The starting design is a 63-residue minibinder that lays its N-terminal segment along a strand of its target, a SAICAR synthetase/ADE2 N-terminal domain-containing protein from Bilateria.

Target: MFGIKTHFIRKQDDKSFVARNCAMVPIEWVTRRIATGSFLKRNPGVNEGYRFCPPKLETFYKDDANHDPQWSTEQLIEAKLKCGSVTIGPEEVQIMLRTTRTVFEILEKAWASLNCSLIDMKVEYGVDLQTGVAHSSYPEAPVGL

Starting design: MIIFIPKLSHRVVVKNEKLSELLKKASEFKIDVLGLEFSIRRDGDSVILEEDGIKVTLERKSN

In silico complex, binder last:
């Protein structure tokens, strides 16, 4: 079981996140309740409007030259993507998968209360470079874990 | 580890009649859901909502 807490902080300053020193994870994290759009193009046997139960989670590596290929969870882990001093390993992938599902569920419930249906969601993550440098419990040093 | 969601977009089927009528008239619109402000554009019977700069804090448990 992951021992990592997730909690959402509302935007403190709408431009501070974009201006903050963070390293982007080059993955698009897509969650779908309803099969529409590019999913249908990749899966021509699926009827438009098919409802996923549970929602379907897909990850795509951002590589415009190769049309943002879909990666499996295993490919993500094996890639060992580096974001500043952080390597995106199995624990990091699970954090982002779980967070993506949680955000989707919260947003879906909010829209349902407005009599609207959430179709799908795409998120991208960034890692705070200052936090990576200031990681305290181990190695307080700015070099190496 | 602190991670951010600097980009979030999502698509919604608008079944709410009042909201649907408002969106038919807007070329540019912002809506507040869960304290998040989204830019809206139409896509047929659905809308696409986009937001930059959402902060999500993940804290490791000590064990």
């Amino acid at each position: 079981m992951f021992g990592i807490k997730t909690h959402f902080i509302r935007k403190q300053d709408d431009k501070s996140f974009v201006a903050r020193n963070c390293a982007m994870v080059p993955i698009e994290w897509v969650t779908r309740r309803i099969a529409t759009g590019s999913f249908l193009k990749r899966n021509p046997g699926v009827n438009e409007g098919y409802r996923f139960c549970p929602p379907k989670l897909e990850t795509f590596y951002k590589d415009d030259a190769n049309h943002d290929p879909q990666w499996s969870t295993e490919q993500l882990i094996e890639a060992k993507l580096k974001c500043g001093s952080v390597t995106i390993g199995p624990e990091e992938v699970q954090i982002m998968l779980r967070t993506t599902r949680t955000v989707f569920e919260i947003l879906e419930k909010a829209w349902a209360s407005l009599n609207c249906s959430l179709i799908d969601m795409k998120v991208e993550y960034g890692v705070d470079l200052q936090t990576g440098v200031a990681h305290s419990s181990y190695p307080e040093a700015p070099v190496g874990l | 580890m602190i991670i951010f969601i600097p980009k979030l977009s999502h698509r919604v089927v608008v079944k709410n009649e009042k909201l649907s009528e408002l969106l038919k008239k807007a070329s540019e619109f912002k809506i507040d859901v869960l304290g998040l402000e989204f830019s809206i554009r139409r896509d047929g019977d659905s809308v696409i909502l986009e937001e930059d700069g959402i902060k999500v804090t993940l804290e490791r448990k000590s064990n």

Backbone hydrogen bonds join this segment to the target between Asn115 and Asp128. Binder Leu8, His10 and Val12 cover a hydrophobic surface that includes target Leu107, Trp111 and Met121, while binder Arg11 forms a salt bridge with target Asp120. All structures, and the effect of every mutation, are computational predictions rather than measurements.

Together, I2H, L34Y and L58W are predicted to be neutral, and the start remains the working design. Binder His2 keeps the backbone bond to target Asp128, and Trp58 touches target Ile95 as leucine did. Binder Tyr34 retains target Ala110 but leaves Ile106 and Leu107.

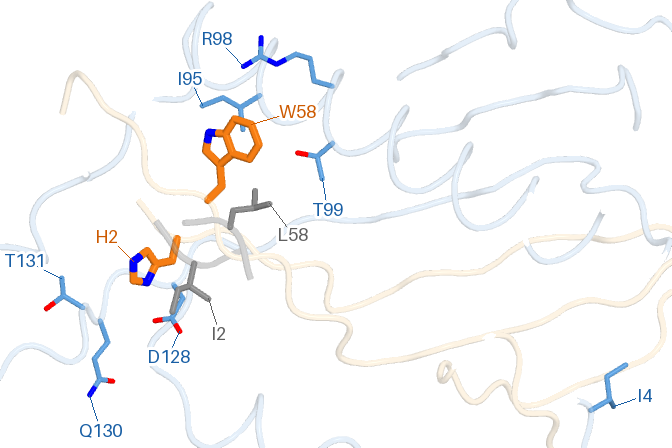
I2H and L58W near target Ile95, Asp128 and Thr131, with old side chains gray, new ones orange and target residues blue. In every panel, a dashed line is a polar contact in that particular model; the description keeps to bonds found in a majority of the models.

The variant with I3G, L49F and G53F is predicted to be damaging and yields no reliable pose. Glycine removes the side chain that lay against target Tyr125, and phenylalanine adds bulk where binder Leu49 met target Trp111. Either could contribute.

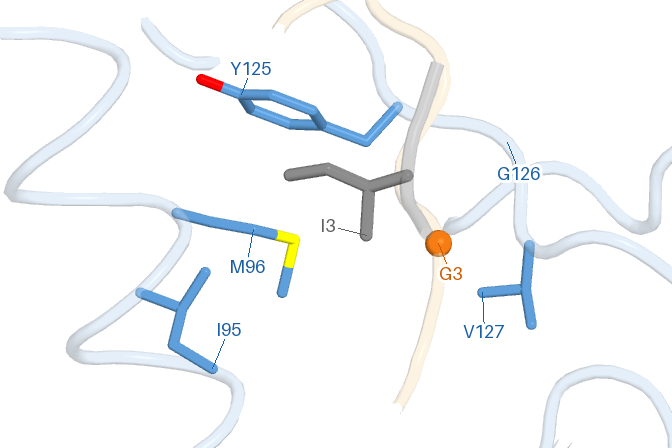
I3G beside target Met96 and Tyr125.

Pairing L8I with S9G is predicted to be deleterious, leaving the binder's placement uncertain. Binder Leu8 rested on target Met121 and Val123, and Ser9 bonded to the backbone of target Lys122. Glycine can make that bond too, but may loosen the strand.

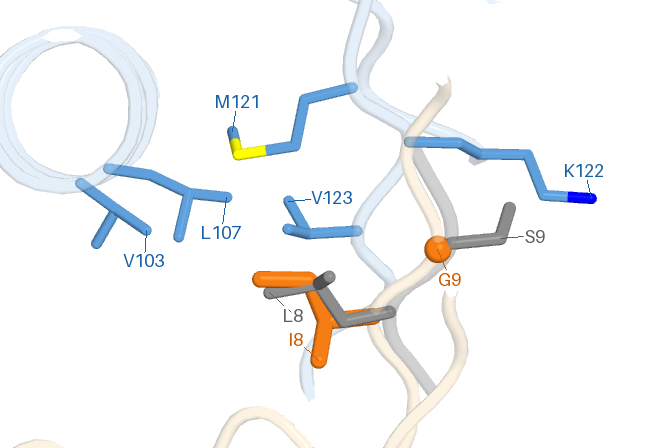
L8I and S9G near target Met121, Lys122 and Val123.

S9G with E59I is predicted to be damaging, and no dependable pose emerges. Binder Glu59 had no persistent target contact, so suspicion leans toward the glycine, which is not tested alone.

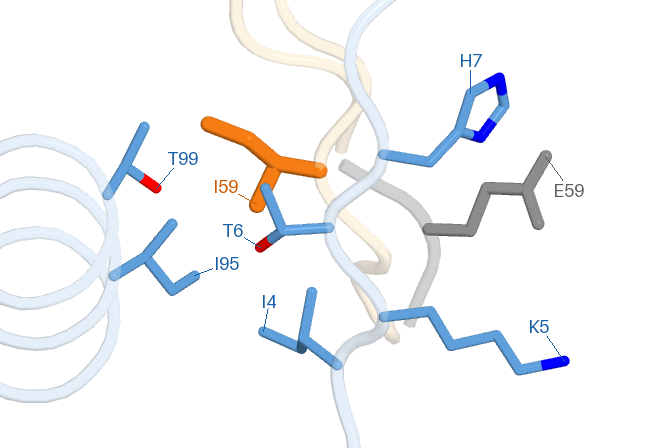
E59I near target Ile4, Lys5 and Ile95, overlaid on the earlier design's pose.

Combining S9A, K55E and E59Y is predicted to be deleterious, again without a settled pose. Of the replaced binder residues, only Ser9 consistently touched the target, and alanine could keep its backbone bond. The contacts leave this result unexplained.

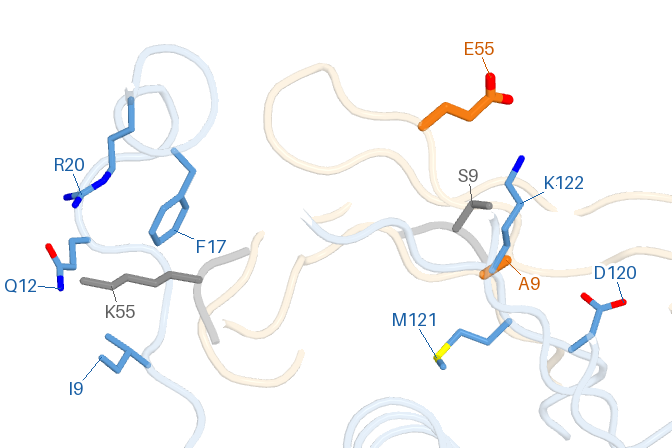
K55E and S9A near target Arg20 and Lys122, overlaid on the earlier design's pose.

The set L8K, S9G and L34K is predicted to be damaging, and the binder cannot be placed with confidence. Both leucines lay on hydrophobic target surface, where burying a lysine's charge would probably be costly.

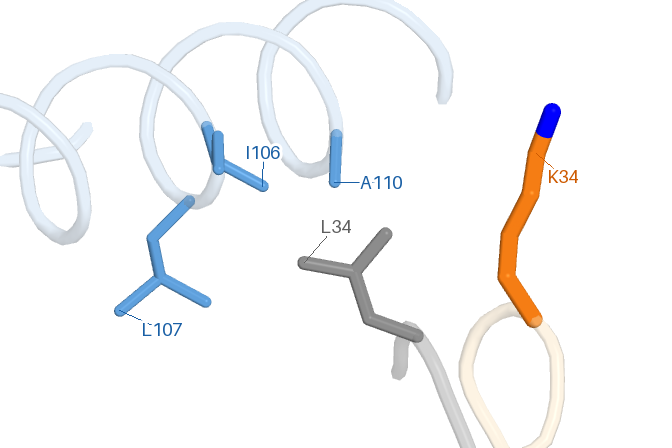
L34K near target Ile106, Leu107 and Ala110, overlaid on the earlier design's pose.

M1L with K15P is predicted to be strongly advantageous, and this variant becomes the working design. Binder Leu1 touches target Glu92 as methionine did. Pro15 stays against target Asn115 but gives up lysine's hydrogen bonds to Asn115 and Ser117. The pose shifts, with binder Asn16 losing its bonds to target Leu114 and Asn115, and binder Phe4 moving from target Arg20 onto Gly126. Proline may stiffen the loop leaving the strand, though neither mutation can be credited separately.

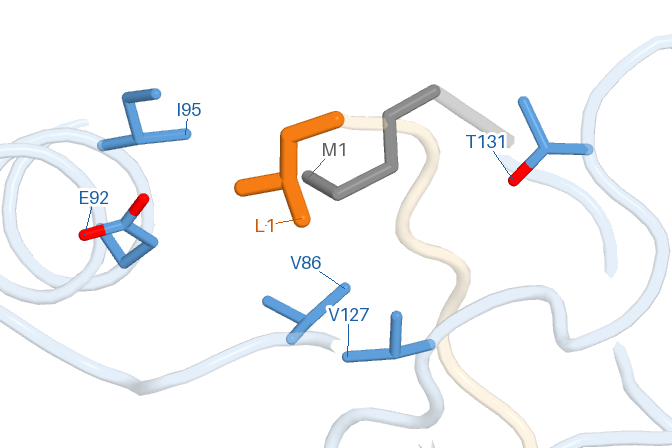
M1L among target Val86, Glu92 and Ile95.

Introducing F4A, K30Q and L34G is predicted to be deleterious. Binder Ala4 keeps the backbone bond to target Gly126 but loses the ring's packing on Lys5, Cys22 and Gly126. Gly34 abandons target Ala110, Trp111 and Leu114, and the pose moves. Since binder position 30 makes no lasting contact, lost hydrophobic packing is the likelier cause.

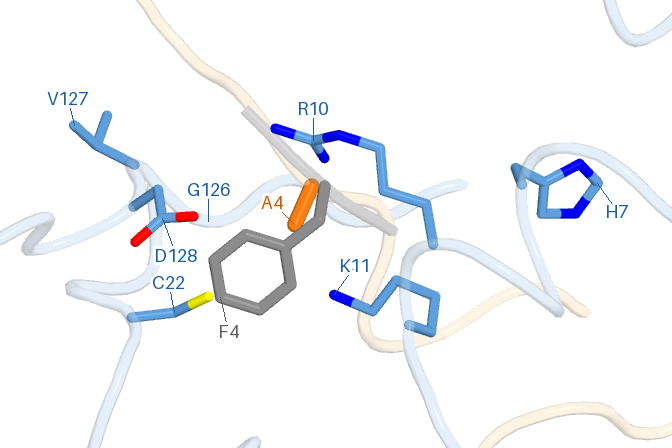
F4A beside target Cys22, Gly126 and Asp128.

I2L and P6F are predicted to be tolerated, leaving the working design unchanged. Binder Leu2 still bonds to target Asp128. Phe6 keeps target Met24, loses Tyr125 and, having the amide hydrogen that proline lacks, can bond to the backbone of Glu124. The gains and losses may cancel.

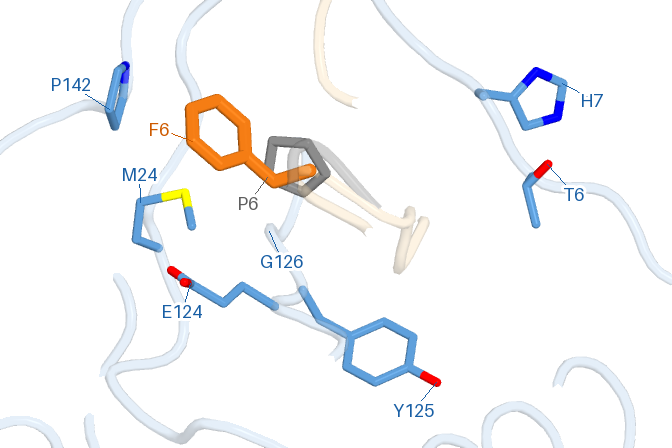
P6F near target Met24, Glu124 and Tyr125.

A variant carrying I2P, S9E and H10F is predicted to be neutral and is not retained. In a shifted pose, binder Pro2 preserves the backbone bond to target Asp128, and Glu9 adds a salt bridge to target Lys122. Binder Phe10 covers the same pocket as histidine but cannot hydrogen-bond to target Trp111, which may offset the new charge pair.

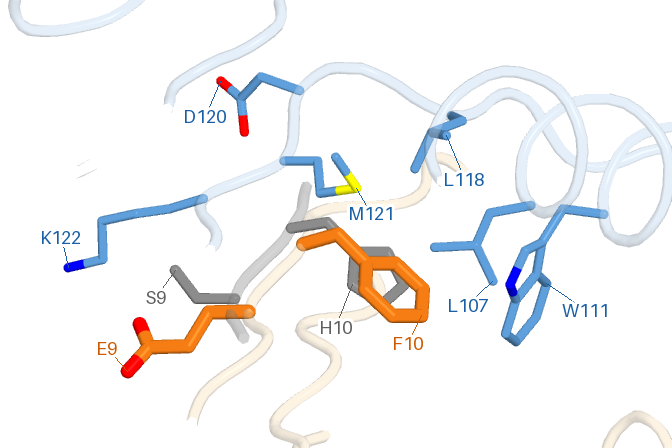
H10F and S9E near target Trp111, Met121 and Lys122.

L36V with E51L is predicted to be damaging. Binder Leu36 only grazed target Met1, and neither new residue holds a target contact. The interface offers little explanation, and the effect may lie within the binder's own sheet.

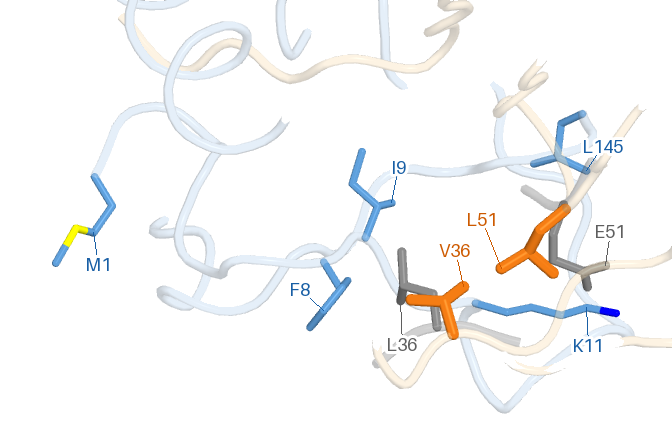
L36V and E51L near target Met1, Phe8 and Ile9.

The combination of I2M, L8F and E51D is predicted to be severely deleterious. Binder Met2 keeps its bond to target Asp128, and Asp51 stays off the interface. Binder Phe8 adds target Val103 and Met121 to leucine's contacts, but binder Phe4 stops packing on target Gly126 and Leu34 leaves target Ala110. The larger ring may be displacing its neighbors.

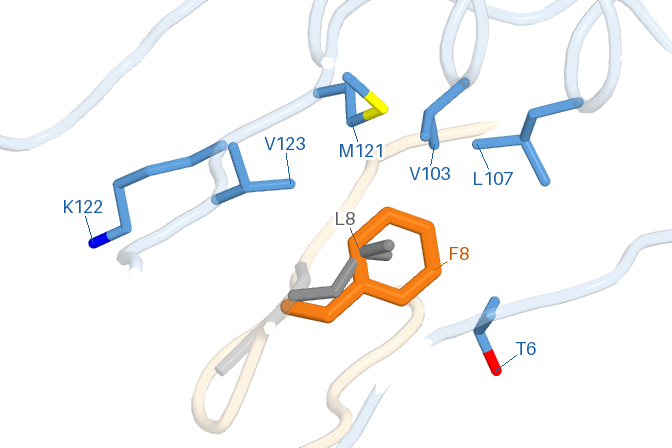
L8F among target Val103, Leu107, Met121 and Val123.

Together, S9Y, R11K and P15A are predicted to be highly damaging. Binder Tyr9 leans on target Lys122, but Lys11 loses arginine's salt bridge to target Asp120 and hydrogen bond to Thr36, suggesting that positive charge alone is insufficient. With Ala15 the pose shifts and the earlier bonds to target Leu114 and Asn115 return, so those bonds evidently do not ensure a favorable prediction.

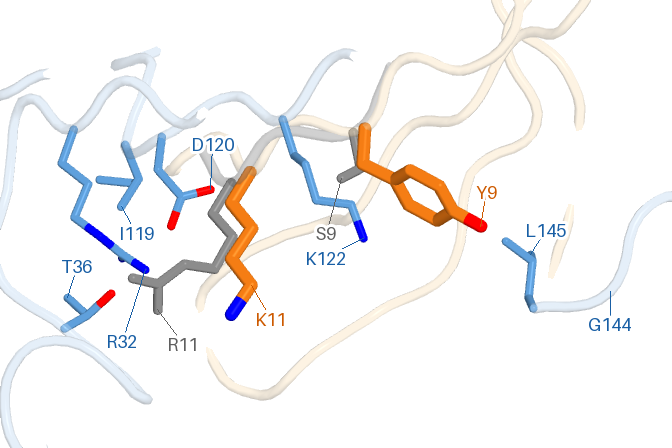
R11K and S9Y near target Thr36, Asp120 and Lys122.

F4M, L34M and G53L are predicted to be strongly deleterious as a group. Binder Met34 preserves leucine's contacts, whereas Met4 trades the ring's packing on target Lys5, Cys22 and Gly126 for Asp128. A flexible chain may replace that ring poorly. Binder Leu53 makes no lasting target contact, but replacing a loop glycine could strain the fold.

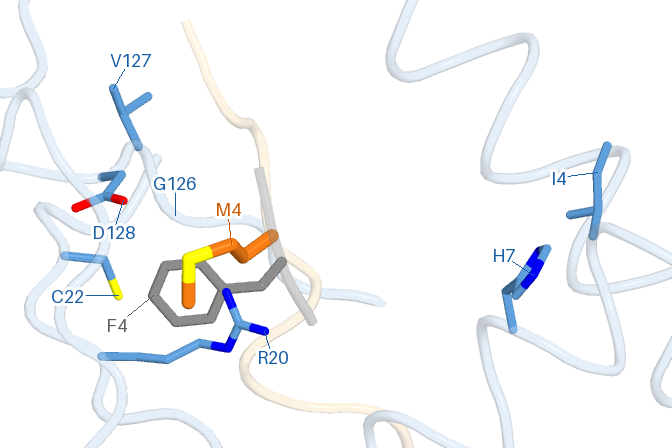
F4M near target Cys22, Gly126 and Asp128.

Combining I2P, S9T and H10Y is predicted to be beneficial, giving a new working design. Binder Pro2 reaches target Val86, and Thr9, a good strand former, adds packing on target Lys122. Binder Tyr10 fills the pocket of target Leu107, Trp111, Leu118 and Met121 while keeping a hydrogen bond to Trp111. Binder Lys7 also gains a salt bridge to target Glu124. Because I2P appeared in a neutral variant, the choices at positions 9 and 10 probably matter.

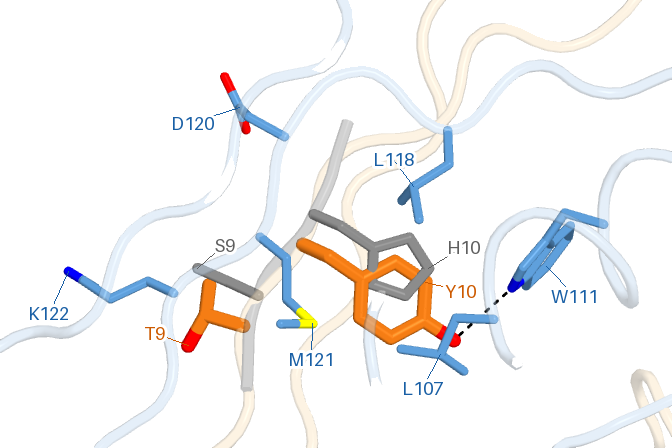
H10Y and S9T near target Leu107, Trp111, Met121 and Lys122.

L8I with T9G is predicted to be tolerated but is not carried forward. Binder Ile8 keeps target Met121 and exchanges Leu107 for Val123, while Gly9 retains only the backbone bond to target Lys122. The same two residues were unfavorable in the starting design, so the mutations acquired since then appear to buffer them.

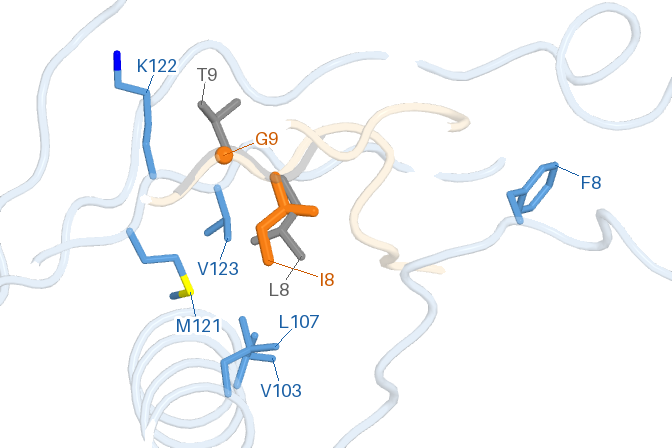
L8I and T9G near target Leu107, Met121, Lys122 and Val123.

The variant with T9G, Y10F and E51A is predicted to be severely damaging. Binder Gly9 again stops packing on target Lys122, and Phe10 loses the hydrogen bond to target Trp111. The pose shifts, and the salt bridge from binder Lys7 to target Glu124 breaks. Gly9 and Phe10 have each been tolerated in other company, so their costs may compound. E51A may also contribute despite making no steady contact, since every variant altering binder Glu51 fares poorly.

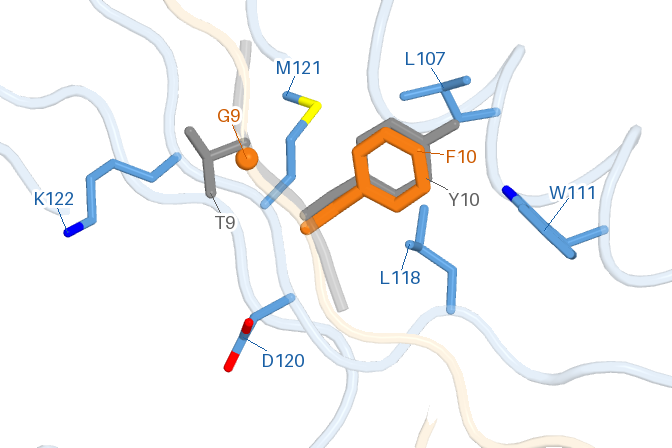
Y10F and T9G near target Trp111, Leu118 and Lys122.

The best design overall carries M1L, I2P, S9T, H10Y and K15P. It is predicted to be far better than the start, with a confidently modelled interface.

Final design: LPIFIPKLTYRVVVPNEKLSELLKKASEFKIDVLGLEFSIRRDGDSVILEEDGIKVTLERKSN

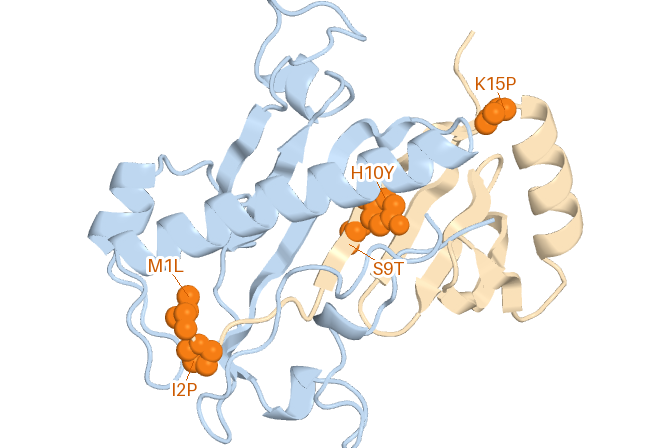
The final complex, with the target pale blue, the binder pale orange and side chains that differ from the start as orange spheres.

The predictions favor a binder that pairs its backbone along target Ser117 to Asp128 and covers the neighboring hydrophobic surface. On the binder, they favor phenylalanine at position 4, a medium aliphatic residue at 8 and threonine at 9. Position 10 suits a ring that can hydrogen-bond to target Trp111, position 11 an arginine facing target Asp120, and position 34 a sizeable hydrophobic side chain. Leu1 and Pro15 are favored as a pair, while positions 2 and 6 accept some variety.

As most mutations come in groups, the cautions are inferences. The predictions discourage stripping side chains from binder positions 3, 4 and 34, placing lysine or phenylalanine at 8, and combining glycine at 9 with phenylalanine at 10. They also favor leaving binder Glu51 and Gly53 intact, even though neither holds a steady contact with the target.